Side-chain swaps in a minibinder against a DUF3881 family protein

The target was a DUF3881 family protein from Desulfurobacteriaceae.

Target sequence: MDDSFSILELDKKELCSLAEERGQEIEIAHYVFDDLLDSQEKLICKRFEADEDFSIFSYFLQKESRSIFPKKEEKSLGCYIAYKNGVVYTFEDFNFKIQSLEEFTLLVEAVEIATGNTFFFELCNLCELPERLSSEHIVHLSLYSKEVRKLEPLIHFDQIADEHKEILKLAVKNNDKAIEKLERDLGERETQRLIDEFKSKPEEIFDTYIFSRSNNYSVVGVVTFFKKVTFESRELFSINIIAEDMELNVLTPVYLDLTDGDRIFVNGKMFGIVNI

Starting minibinder: DDDDDDEELFAGGLRLSFRRNRNGTRSFRLYDDDDEYFHFYRRRHGEDDLDDDELDELEALLEYLSHHHHHHGGDDDDDLFRLFLSELRQFFLR

The two are predicted to dock like this:
């Protein structure tokens, strides 16, 4: 299972050790974990401010020992790297979908108040939420991905003359008479281009879309802004896109030769960091 | 309230929930055994409410997906994803 470090091609062991050794300890007060903990267990988090752009959150299960050797026993549960410069959203109606401590995934479902859209994301700093939630919380979201690619320009189906729409549907299914009709009307090159554009590639049929399964997102969007982000001598790329009237940030180790307005496909996982 | 905005259709263990968001997009959520399987956002050109013909099309879509999902028996998410997206294309291209 890919995590925040592996998607970004970062060394999880090295970076999480920094948070373990140098991080600020935060005891978690949020009740979402009450059903997962025994009475002698508590969940703690260590926050390490790695640089201006990234924070690392390492989570531990701490048990009180009653042995003759007075020591604290800690078990590592999970670790997140959070990008602080994602797109900013205000969320309400948080629903926490944390199922176990063994598969430690801080999954959240929440509603973005401006649009009413539901988002799924792993909340990197869940430990910093207050015991009693406010009605609204501000979260920076980024889609971490190593599956990004530039797409060719798309002929919108709406831009096709009405008289040709039904014929094109048949031509895409290799109907010879439909193909001949389009060739007579548009020429062979344009006909072949239209057929190729609309043949059986769902991710290339729509101009943009947002599709998710839990916090796994597949998105086609239009690039509005991009920049290089350096972390621990590694180059990452922060790409803002618009899809379905929503702005999204993509964080990826993959270099793309982008121009503003390019259409890209992204498949990745959504991660967030909440403002305190 | 939120219940007024959501409509649901059922077929063969699948549930399709749909609503119009505040920004004019439509959300389609496909569930399998109470787990959200897919969530799709698309801007819809046209009126707020679905008419009876559109609801019939969504029911037919859900029945088709249920039949395909039931017969496969496997966990090939890419096949179901491609089928769902392809059928939604037909719905939005009207």
């Amino acid at each position: 299972m890919d995590d925040s470090f592996s998607i970004l091609e970062l060394d999880k062991k090295e970076l999480c050790s920094l948070a373990e050794e140098r991080g600020q300890e935060i005891e978690i007060a949020h009740y979402v974990f009450d059903d997962l903990l025994d009475s002698q267990e508590k969940l703690i988090c260590k926050r390490f401010e790695a640089d201006e752009d990234f924070s690392i959150f390492s989570y531990f299960l701490q048990k009180e020992s009653r042995s003759i050797f007075p020591k604290k026993e800690e078990k590592s549960l999970g670790c997140y790297i959070a990008y602080k410069n994602g797109v900013v959203y205000t969320f309400e109606d948080f629903n926490f979908k944390i199922q176990s401590l063994e598969e430690f995934t801080l999954l959240v479902e929440a509603v973005e108040i401006a649009t009413g859209n539901t988002f799924f994301f792993e909340l990197c700093n869940l430990c910093e939420l207050p015991e009693r939630l406010s009605s609204e919380h501000i979260v920076h979201l980024s889609l971490y991905s190593k599956e990004v690619r530039k797409l060719e320009p798309l002929i919108h189906f709406d831009q096709i003359a009405d008289e040709h729409k039904e014929i094109l549907k048949l031509a895409v299914k290799n109907n010879d008479k439909a193909i001949e009709k389009l060739e007579r009307d548009l020429g062979e090159r344009e006909t072949q281009r239209l057929i190729d554009e609309f043949k059986s590639k769902p991710e290339e049929i729509f101009d943009t879309y947002i599709f998710s399964r839990s916090n796994n997102y597949s998105v086609v969007g239009v690039v509005t802004f991009f920049k290089k982000v350096t972390f621990e001598s590694r180059e990452l790329f922060s790409i803002n896109i618009i899809a379905e009237d929503m702005e999204l940030n993509v964080l990826t180790p993959v270099y793309l030769d982008l121009t503003d307005g390019d259409r890209i496909f992204v498949n990745g996982k959504m991660f967030g960091i909440v403002n305190i | 309230d939120d219940d007024d905005d959501d409509e649901e259709l059922f077929a063969g263990g699948l549930r399709l929930s749909f609503r119009r968001n505040r920004n004019g997009t439509r959300s389609f959520r496909l569930y399998d055994d109470d787990d959200e399987y897919f969530h799709f956002y698309r801007r819809r050109h046209g009126e707020d409410d679905l008419d009876d013909d559109e609801l019939d099309e969504l029911e037919a879509l859900l029945e088709y997906l249920s039949h395909h999902h039931h017969h496969h028996g496997g966990d090939d998410d890419d096949d179901l994803f491609r089928l769902f997206l392809s059928e939604l294309r037909q719905f939005f291209l009207r």

Every structure and outcome here was computed, with each verdict resting on a score for a predicted interface and none on an experiment.

The first step, R22K/R43S, was inferior to the starting design by the score. It kept the positive charge at one binder loop position and removed it at another. Neither design could be placed reliably on the target, so no contacts explained the difference.

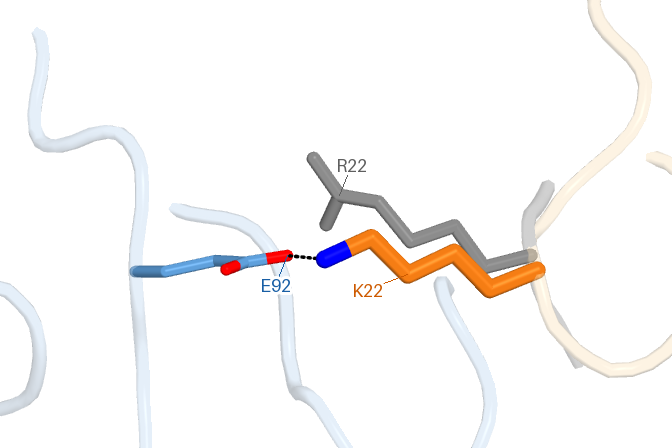
R22K near target Glu92, with the old binder laid onto the new pose; close-ups show the old side chain in gray, the new in orange and target residues in blue. Throughout, dashed lines are the polar contacts of just the one model drawn; the discussion ignores those that don't recur across predictions.

Next came R29H/Q90M, also inferior. A binder strand traded a long, charged arginine for histidine, and the second helix traded an amide for oily methionine. The binding arrangement remained uncertain.

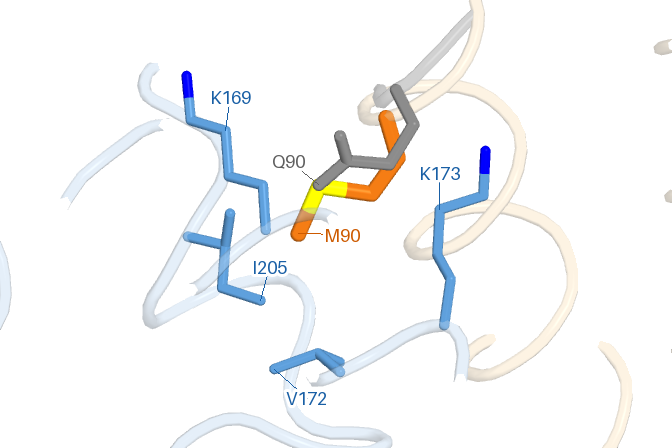
Q90M beside target Lys169, Val172, Lys173 and Ile205, with the old binder laid onto the new pose.

Y37F/L93F scored below the start. These loop swaps removed a hydroxyl and enlarged an aliphatic side chain to a ring, with no dependable complex to show what either did.

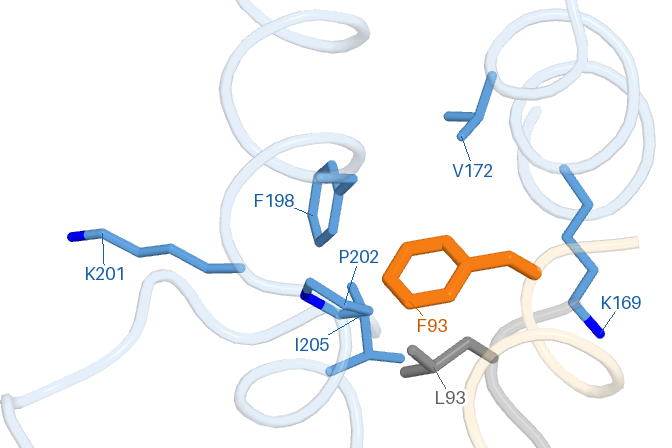
L93F among target Lys169, Val172, Phe198 and Pro202, with the old binder laid onto the new pose.

Y41N/F84L proved inferior too. The binder gave up aromatic rings in its fourth strand and second helix, and its position on the target stayed unresolved.

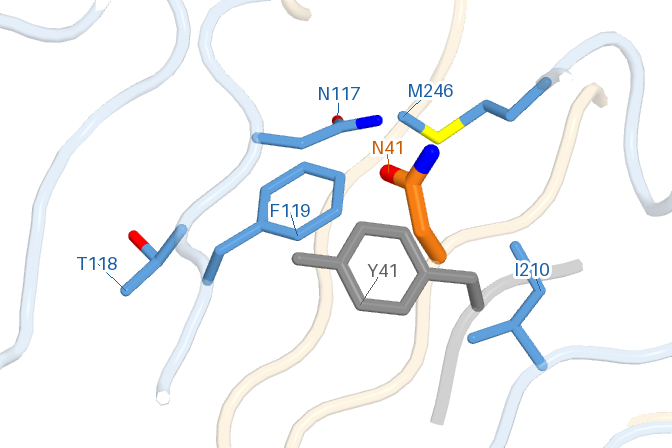
Y41N with target Asn117, Thr118, Phe119, Ile210 and Met246.

For N23F/F38R, the score again favored the start. A binder loop gained a ring while the fourth strand exchanged one for a charge, but the model was too uncertain to interpret.

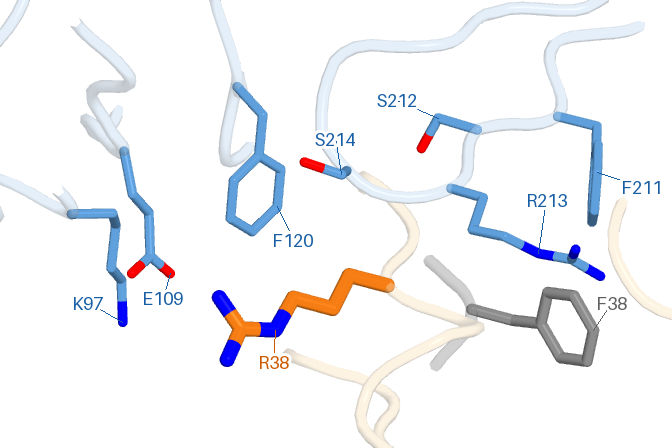
F38R with target Glu109, Phe120, Phe211, Ser212 and Arg213.

Y41N/R89F was likewise inferior. The binder's strand tyrosine again became asparagine, this time alongside a ring replacing an arginine in the second helix. No trustworthy contacts emerged.

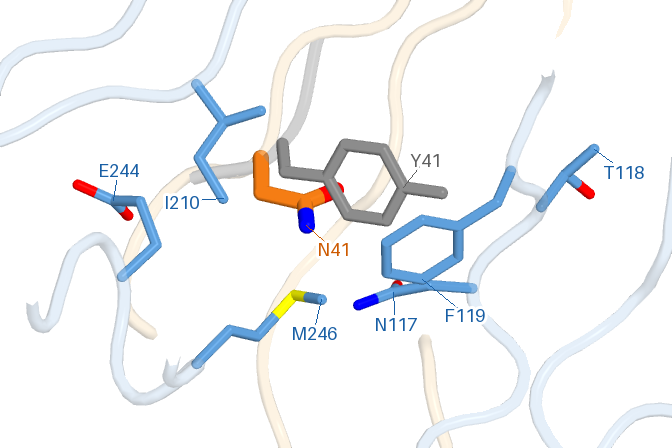
Y41N with target Asn117, Thr118, Ile210, Glu244 and Met246.

N23H/R42Y came out inferior to the start. It put aromatic side chains in a binder loop and in the fourth strand, removing a positive charge, and it too left the placement in doubt.

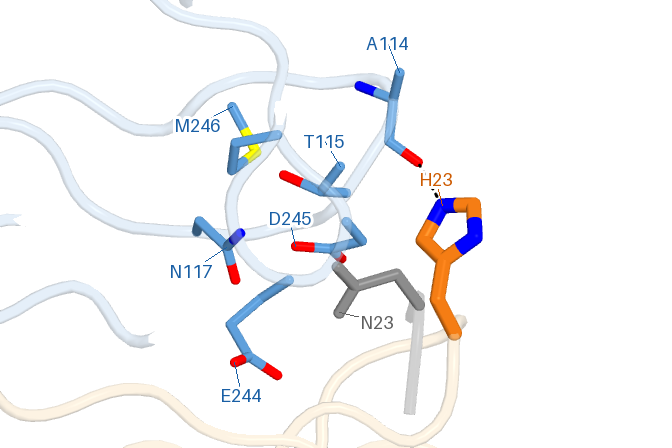
N23H with target Thr115, Asn117, Glu244 and Asp245.

T25V/H39Q was superior by the score and became the parent sequence, the design that further swaps would be made on and compared with. The model now settled on a binding arrangement. Binder Gln39, in the fourth strand, hydrogen-bonded backbone to backbone with target Ser212, as paired strands do, while binder Val25, in the third, only grazed target Glu244. A flexible glutamine may have suited the strand pairing better than a histidine ring, though the bond itself used the main chain and the two swaps were never separated.

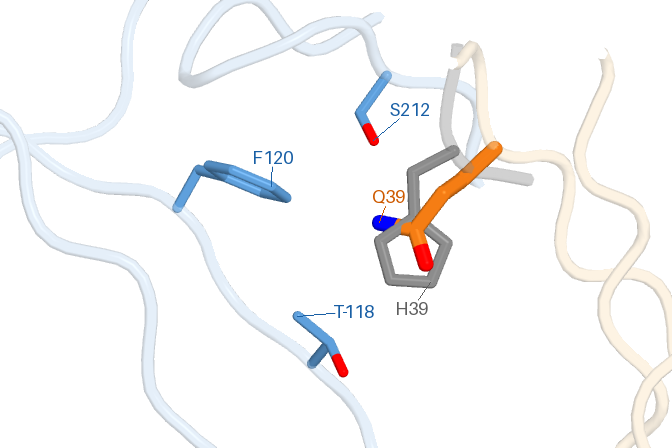
H39Q with target Thr118, Phe120 and Ser212.

Q39N/F84L/R89Q was far inferior to that parent sequence, and the arrangement became uncertain again. Before the swaps, binder Gln39 had paired with target Ser212, and binder Phe84 had rested on target Phe211. Binder Arg89 had bonded to the backbone of target Phe198 and lain against that residue, Pro202, Ile205 and Phe206. All three replacements were smaller, so lost reach and packing were plausible causes, but none could be singled out.

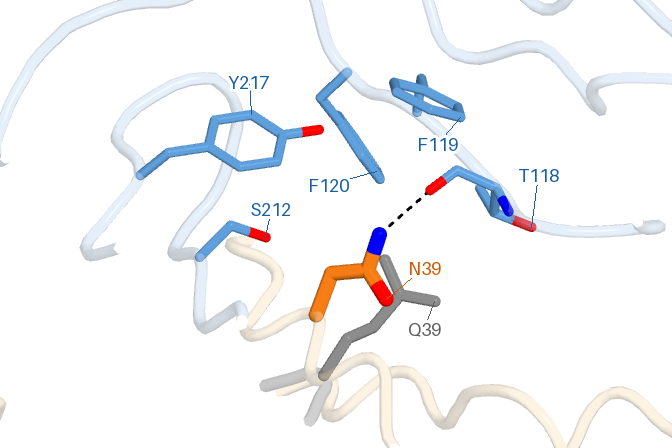
Q39N with target Thr118, Phe119, Phe120, Ser212 and Tyr217.

With R89L/Q90L, both in the binder's second helix, the result was superior, and the pair was kept. Leu89 gave up the arginine's hydrogen bond and nestled against target Pro202, Phe206 and Tyr209. Gln90 had met target Lys169 through packing and a backbone hydrogen bond; Leu90 lacked that bond but extended the packing to target Val172 and Phe198. Elsewhere, binder Leu85 gained contact with target Phe211, binder Val25 and Arg42 closed on target Glu244, and binder Phe40 left target Phe206. This largely nonpolar surface seemed to prefer hydrocarbon side chains, which can be buried without the cost of stripping water from a charge or an amide.

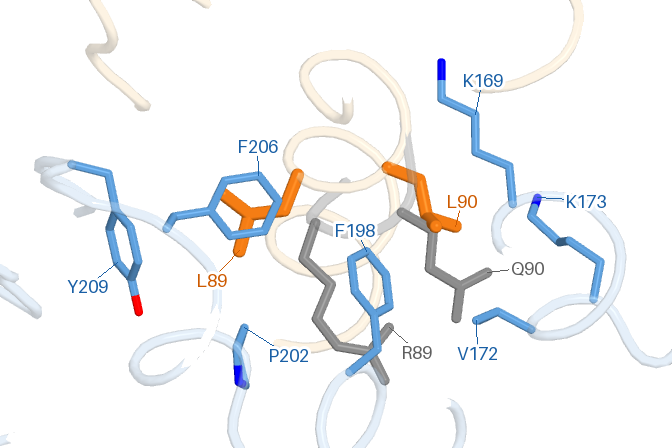
R89L and Q90L with target Lys169, Val172, Phe198, Pro202, Phe206 and Tyr209.

R42K/F92Y was far superior and joined the parent sequence. In the binder's fourth strand, Lys42 preserved the arginine's salt bridges to target Asp207 and Glu244 and its hydrogen bond to the backbone of target Thr208. It also lay against target Phe206 and Tyr209, suggesting that the slimmer lysine fitted beside the rings while still reaching the acids. In the second helix, binder Tyr92 leaned on target Phe206, which the phenylalanine had only brushed. Binder Asn21 gained contact with target Asn117, and both it and binder Asn23 hydrogen-bonded to target Asp245, whose salt bridge with binder Arg43 disappeared. The gain belonged to the pair of swaps together.

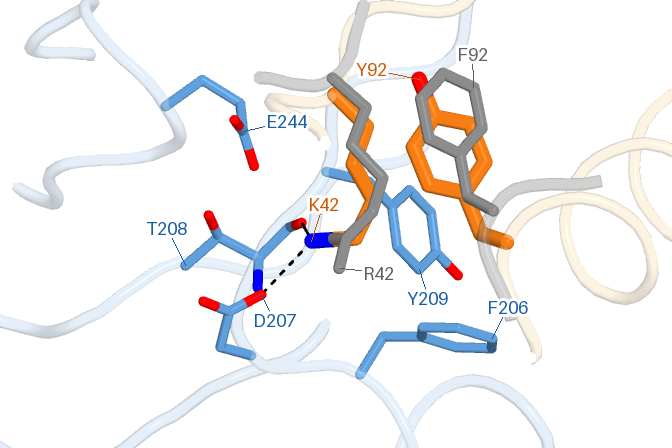
R42K and F92Y with target Phe206, Asp207, Thr208, Tyr209 and Glu244.

Y41H/Y92R scored as far inferior. Binder His41 still touched target Asn117 and Ile210 and kept the backbone pairing with Ile210, but it lost the tyrosine's hydrogen bond to the backbone of target Thr118, probably because it was too short. Binder Arg92 made only slight contact with target Phe206. Binder Lys42 also came off target Tyr209, and binder Leu93 off target Lys169. Either missing tyrosine could have accounted for the drop.

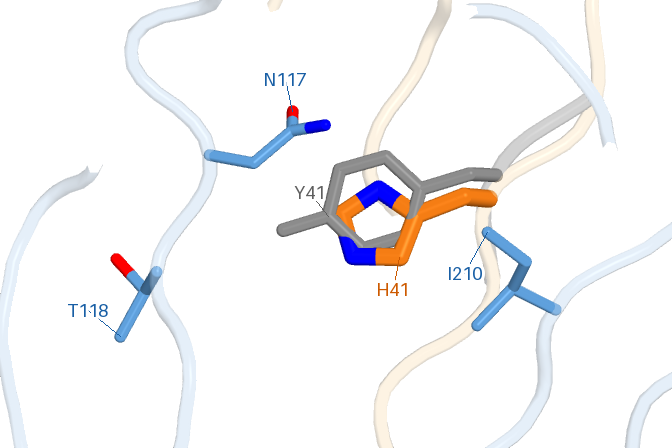
Y41H with target Asn117, Thr118 and Ile210.

The parent sequence also outscored N21S/N23Y. Binder Asn21, in the second strand, had lain against target Thr115 and Asn117 and hydrogen-bonded to Asn117 and Asp245; the shorter serine barely reached Thr115 and Asn117. In the adjoining loop, binder Tyr23 exchanged the asparagine's bond to target Asp245 for packing on Thr115. Between them, binder Arg22 lost its backbone pairing with target Thr115 and its packing there and on Gly116. The swaps appeared to loosen this whole stretch.

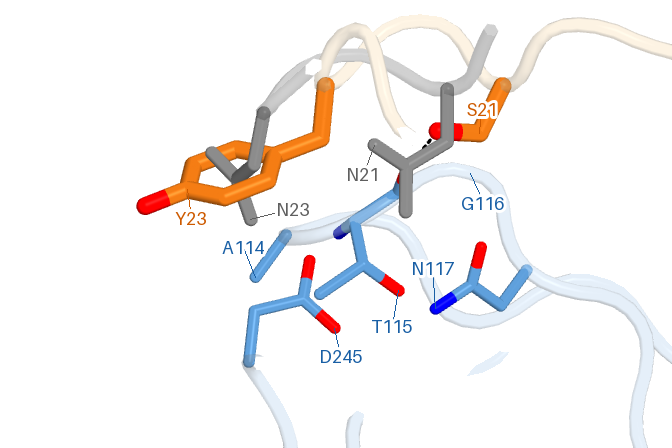
N21S and N23Y with target Ala114, Thr115, Gly116, Asn117 and Asp245.

R29I/L89F was inferior by the score. Binder Arg29, in the third strand, had hydrogen-bonded to target Thr118; isoleucine, with no polar side-chain atoms, made no stable contact. Binder Phe89 stayed on target Pro202 and Phe206 but missed Tyr209, perhaps because a flat ring fitted less well than branched leucine. Binder Asn21 also lost packing on target Asn117, and a new salt bridge from binder Asp78 to target Arg213 did not make up the difference.

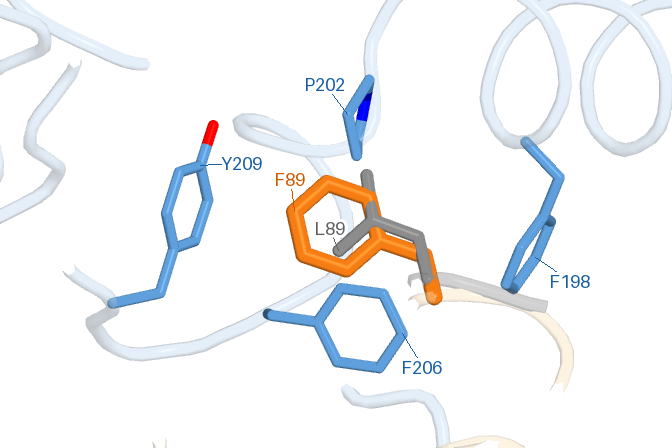
L89F with target Phe198, Pro202, Phe206 and Tyr209.

N21H/F81L turned out far inferior. Binder His21 bonded to target Asn117 and the backbone of Gly116, but lost the asparagine's packing and its bond to Asp245. Binder Asn23 shifted from target Asp245 to Thr115, binder Arg43 regained its bridge to Asp245, and binder Arg22 left target Gly116. In the second helix, binder Leu81 still met target Phe211, though a leucine offers less surface than a ring. These contacts did not readily explain so large a fall.

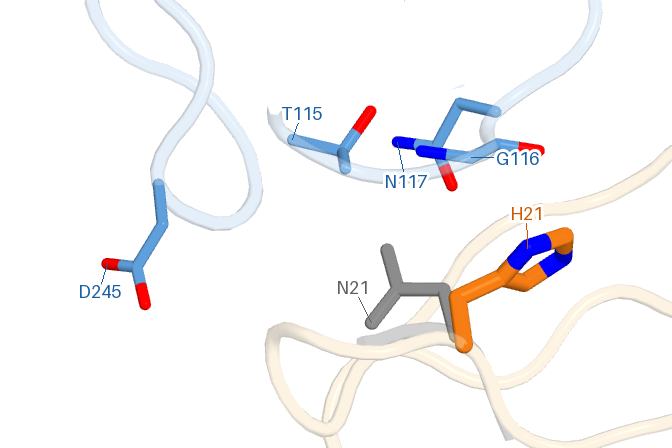
N21H with target Thr115, Gly116, Asn117 and Asp245.

N21Q/Y64D/L85Q was superior, and all three swaps were carried forward. In the binder's first helix, Tyr64 had scarcely touched target Lys173, whereas Asp64 formed a salt bridge with it. In the second helix, Gln85 retained the leucine's contact with target Phe211 but not with Tyr209. Binder Arg43 bridged to target Asp245, binder Asp78 bridged to target Arg213, and binder Phe81 reached target Ser212. Meanwhile, binder Gln21 only skimmed target Thr115, Gly116 and Asn117, binder Arg22 left Gly116, and binder Asn23 left Asp245. The asparagines' hydrogen bonds were therefore dispensable here, and their loss alone was an incomplete explanation for the earlier results at position 21. Better charge pairing may have outweighed that loss, although no swap was tested alone.

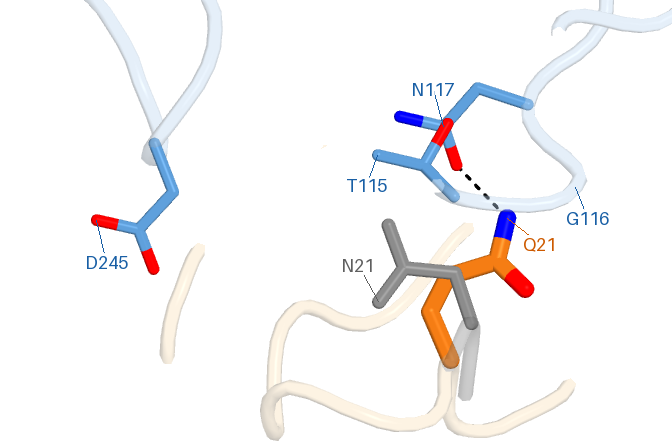
N21Q with target Thr115, Gly116, Asn117 and Asp245.

F38Y/R94I was far inferior, leaving no reliable placement on the target. Binder Phe38, in the fourth strand, had packed against target Arg213, and the binder's terminal Arg94 had sat close to the like charge of target Lys169. Adding a hydroxyl to the first and removing the charge from the second might have looked harmless or even helpful, and the old contacts did not explain the collapse.

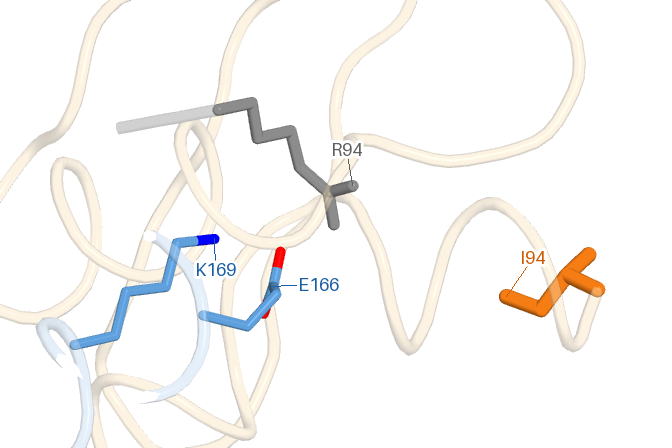
R94I near target Glu166 and Lys169, with the variant laid onto the earlier design's pose.

The best design overall thus carried N21Q/T25V/H39Q/R42K/Y64D/L85Q/R89L/Q90L/F92Y. It was far superior to the start by the score, and its interface was predicted with confidence.

Final minibinder: DDDDDDEELFAGGLRLSFRRQRNGVRSFRLYDDDDEYFQFYKRRHGEDDLDDDELDELEALLEDLSHHHHHHGGDDDDDLFRLFQSELLLFYLR

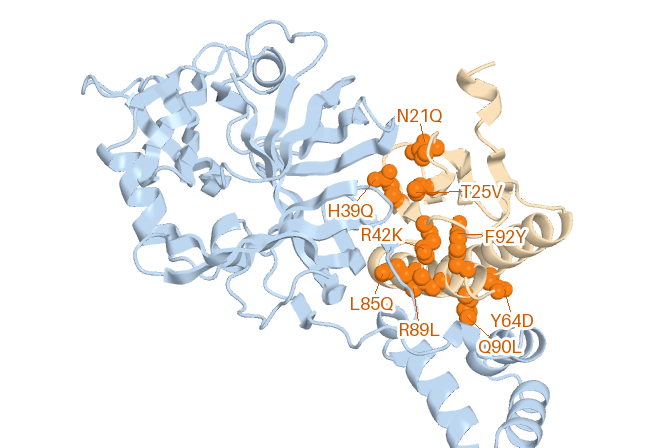
The whole final complex, with the target in pale blue, the binder in pale orange and side chains that differ from the start as orange spheres.

The predictions favored, first, a binder strand running along target Ile210 to Ser212, paired through the backbones of binder Gln39 and Tyr41. Both side chains were long enough to hydrogen-bond to the backbone of target Thr118, a residue also held by binder Arg29. Beside them, binder Tyr37 bonded to target Glu109 and covered Phe120, and binder Phe38 lay on target Arg213.

Second, they favored nonpolar cover for the target's aromatic surface. Binder Phe40, Phe81, Phe84 and Leu88 gathered around target Phe211, where Gln85 was tolerated. Leucines suited binder positions 89, against target Pro202, Phe206 and Tyr209, and 90 and 93, against the helical patch around target Phe198. Tyrosine at binder position 92 came with a large gain, though it was not among the final model's main contacts.

Third, they favored complementary charges: binder Lys42 for target Asp207 and Glu244, binder Arg43 for target Asp245, and the binder acids Glu57 for target Lys169, Asp64 and Glu87 for Lys173, and Asp78 for Arg213.

Because swaps always came in groups, the cautions applied to combinations. The predictions disfavored designs that shortened binder Gln39 or Tyr41, replaced Arg29 or Phe38, shrank Phe81 or Phe84, or put phenylalanine at position 89 or arginine at 92. They leaned toward keeping the strand's polar reach, leucines on the nonpolar patch and opposite charges around it.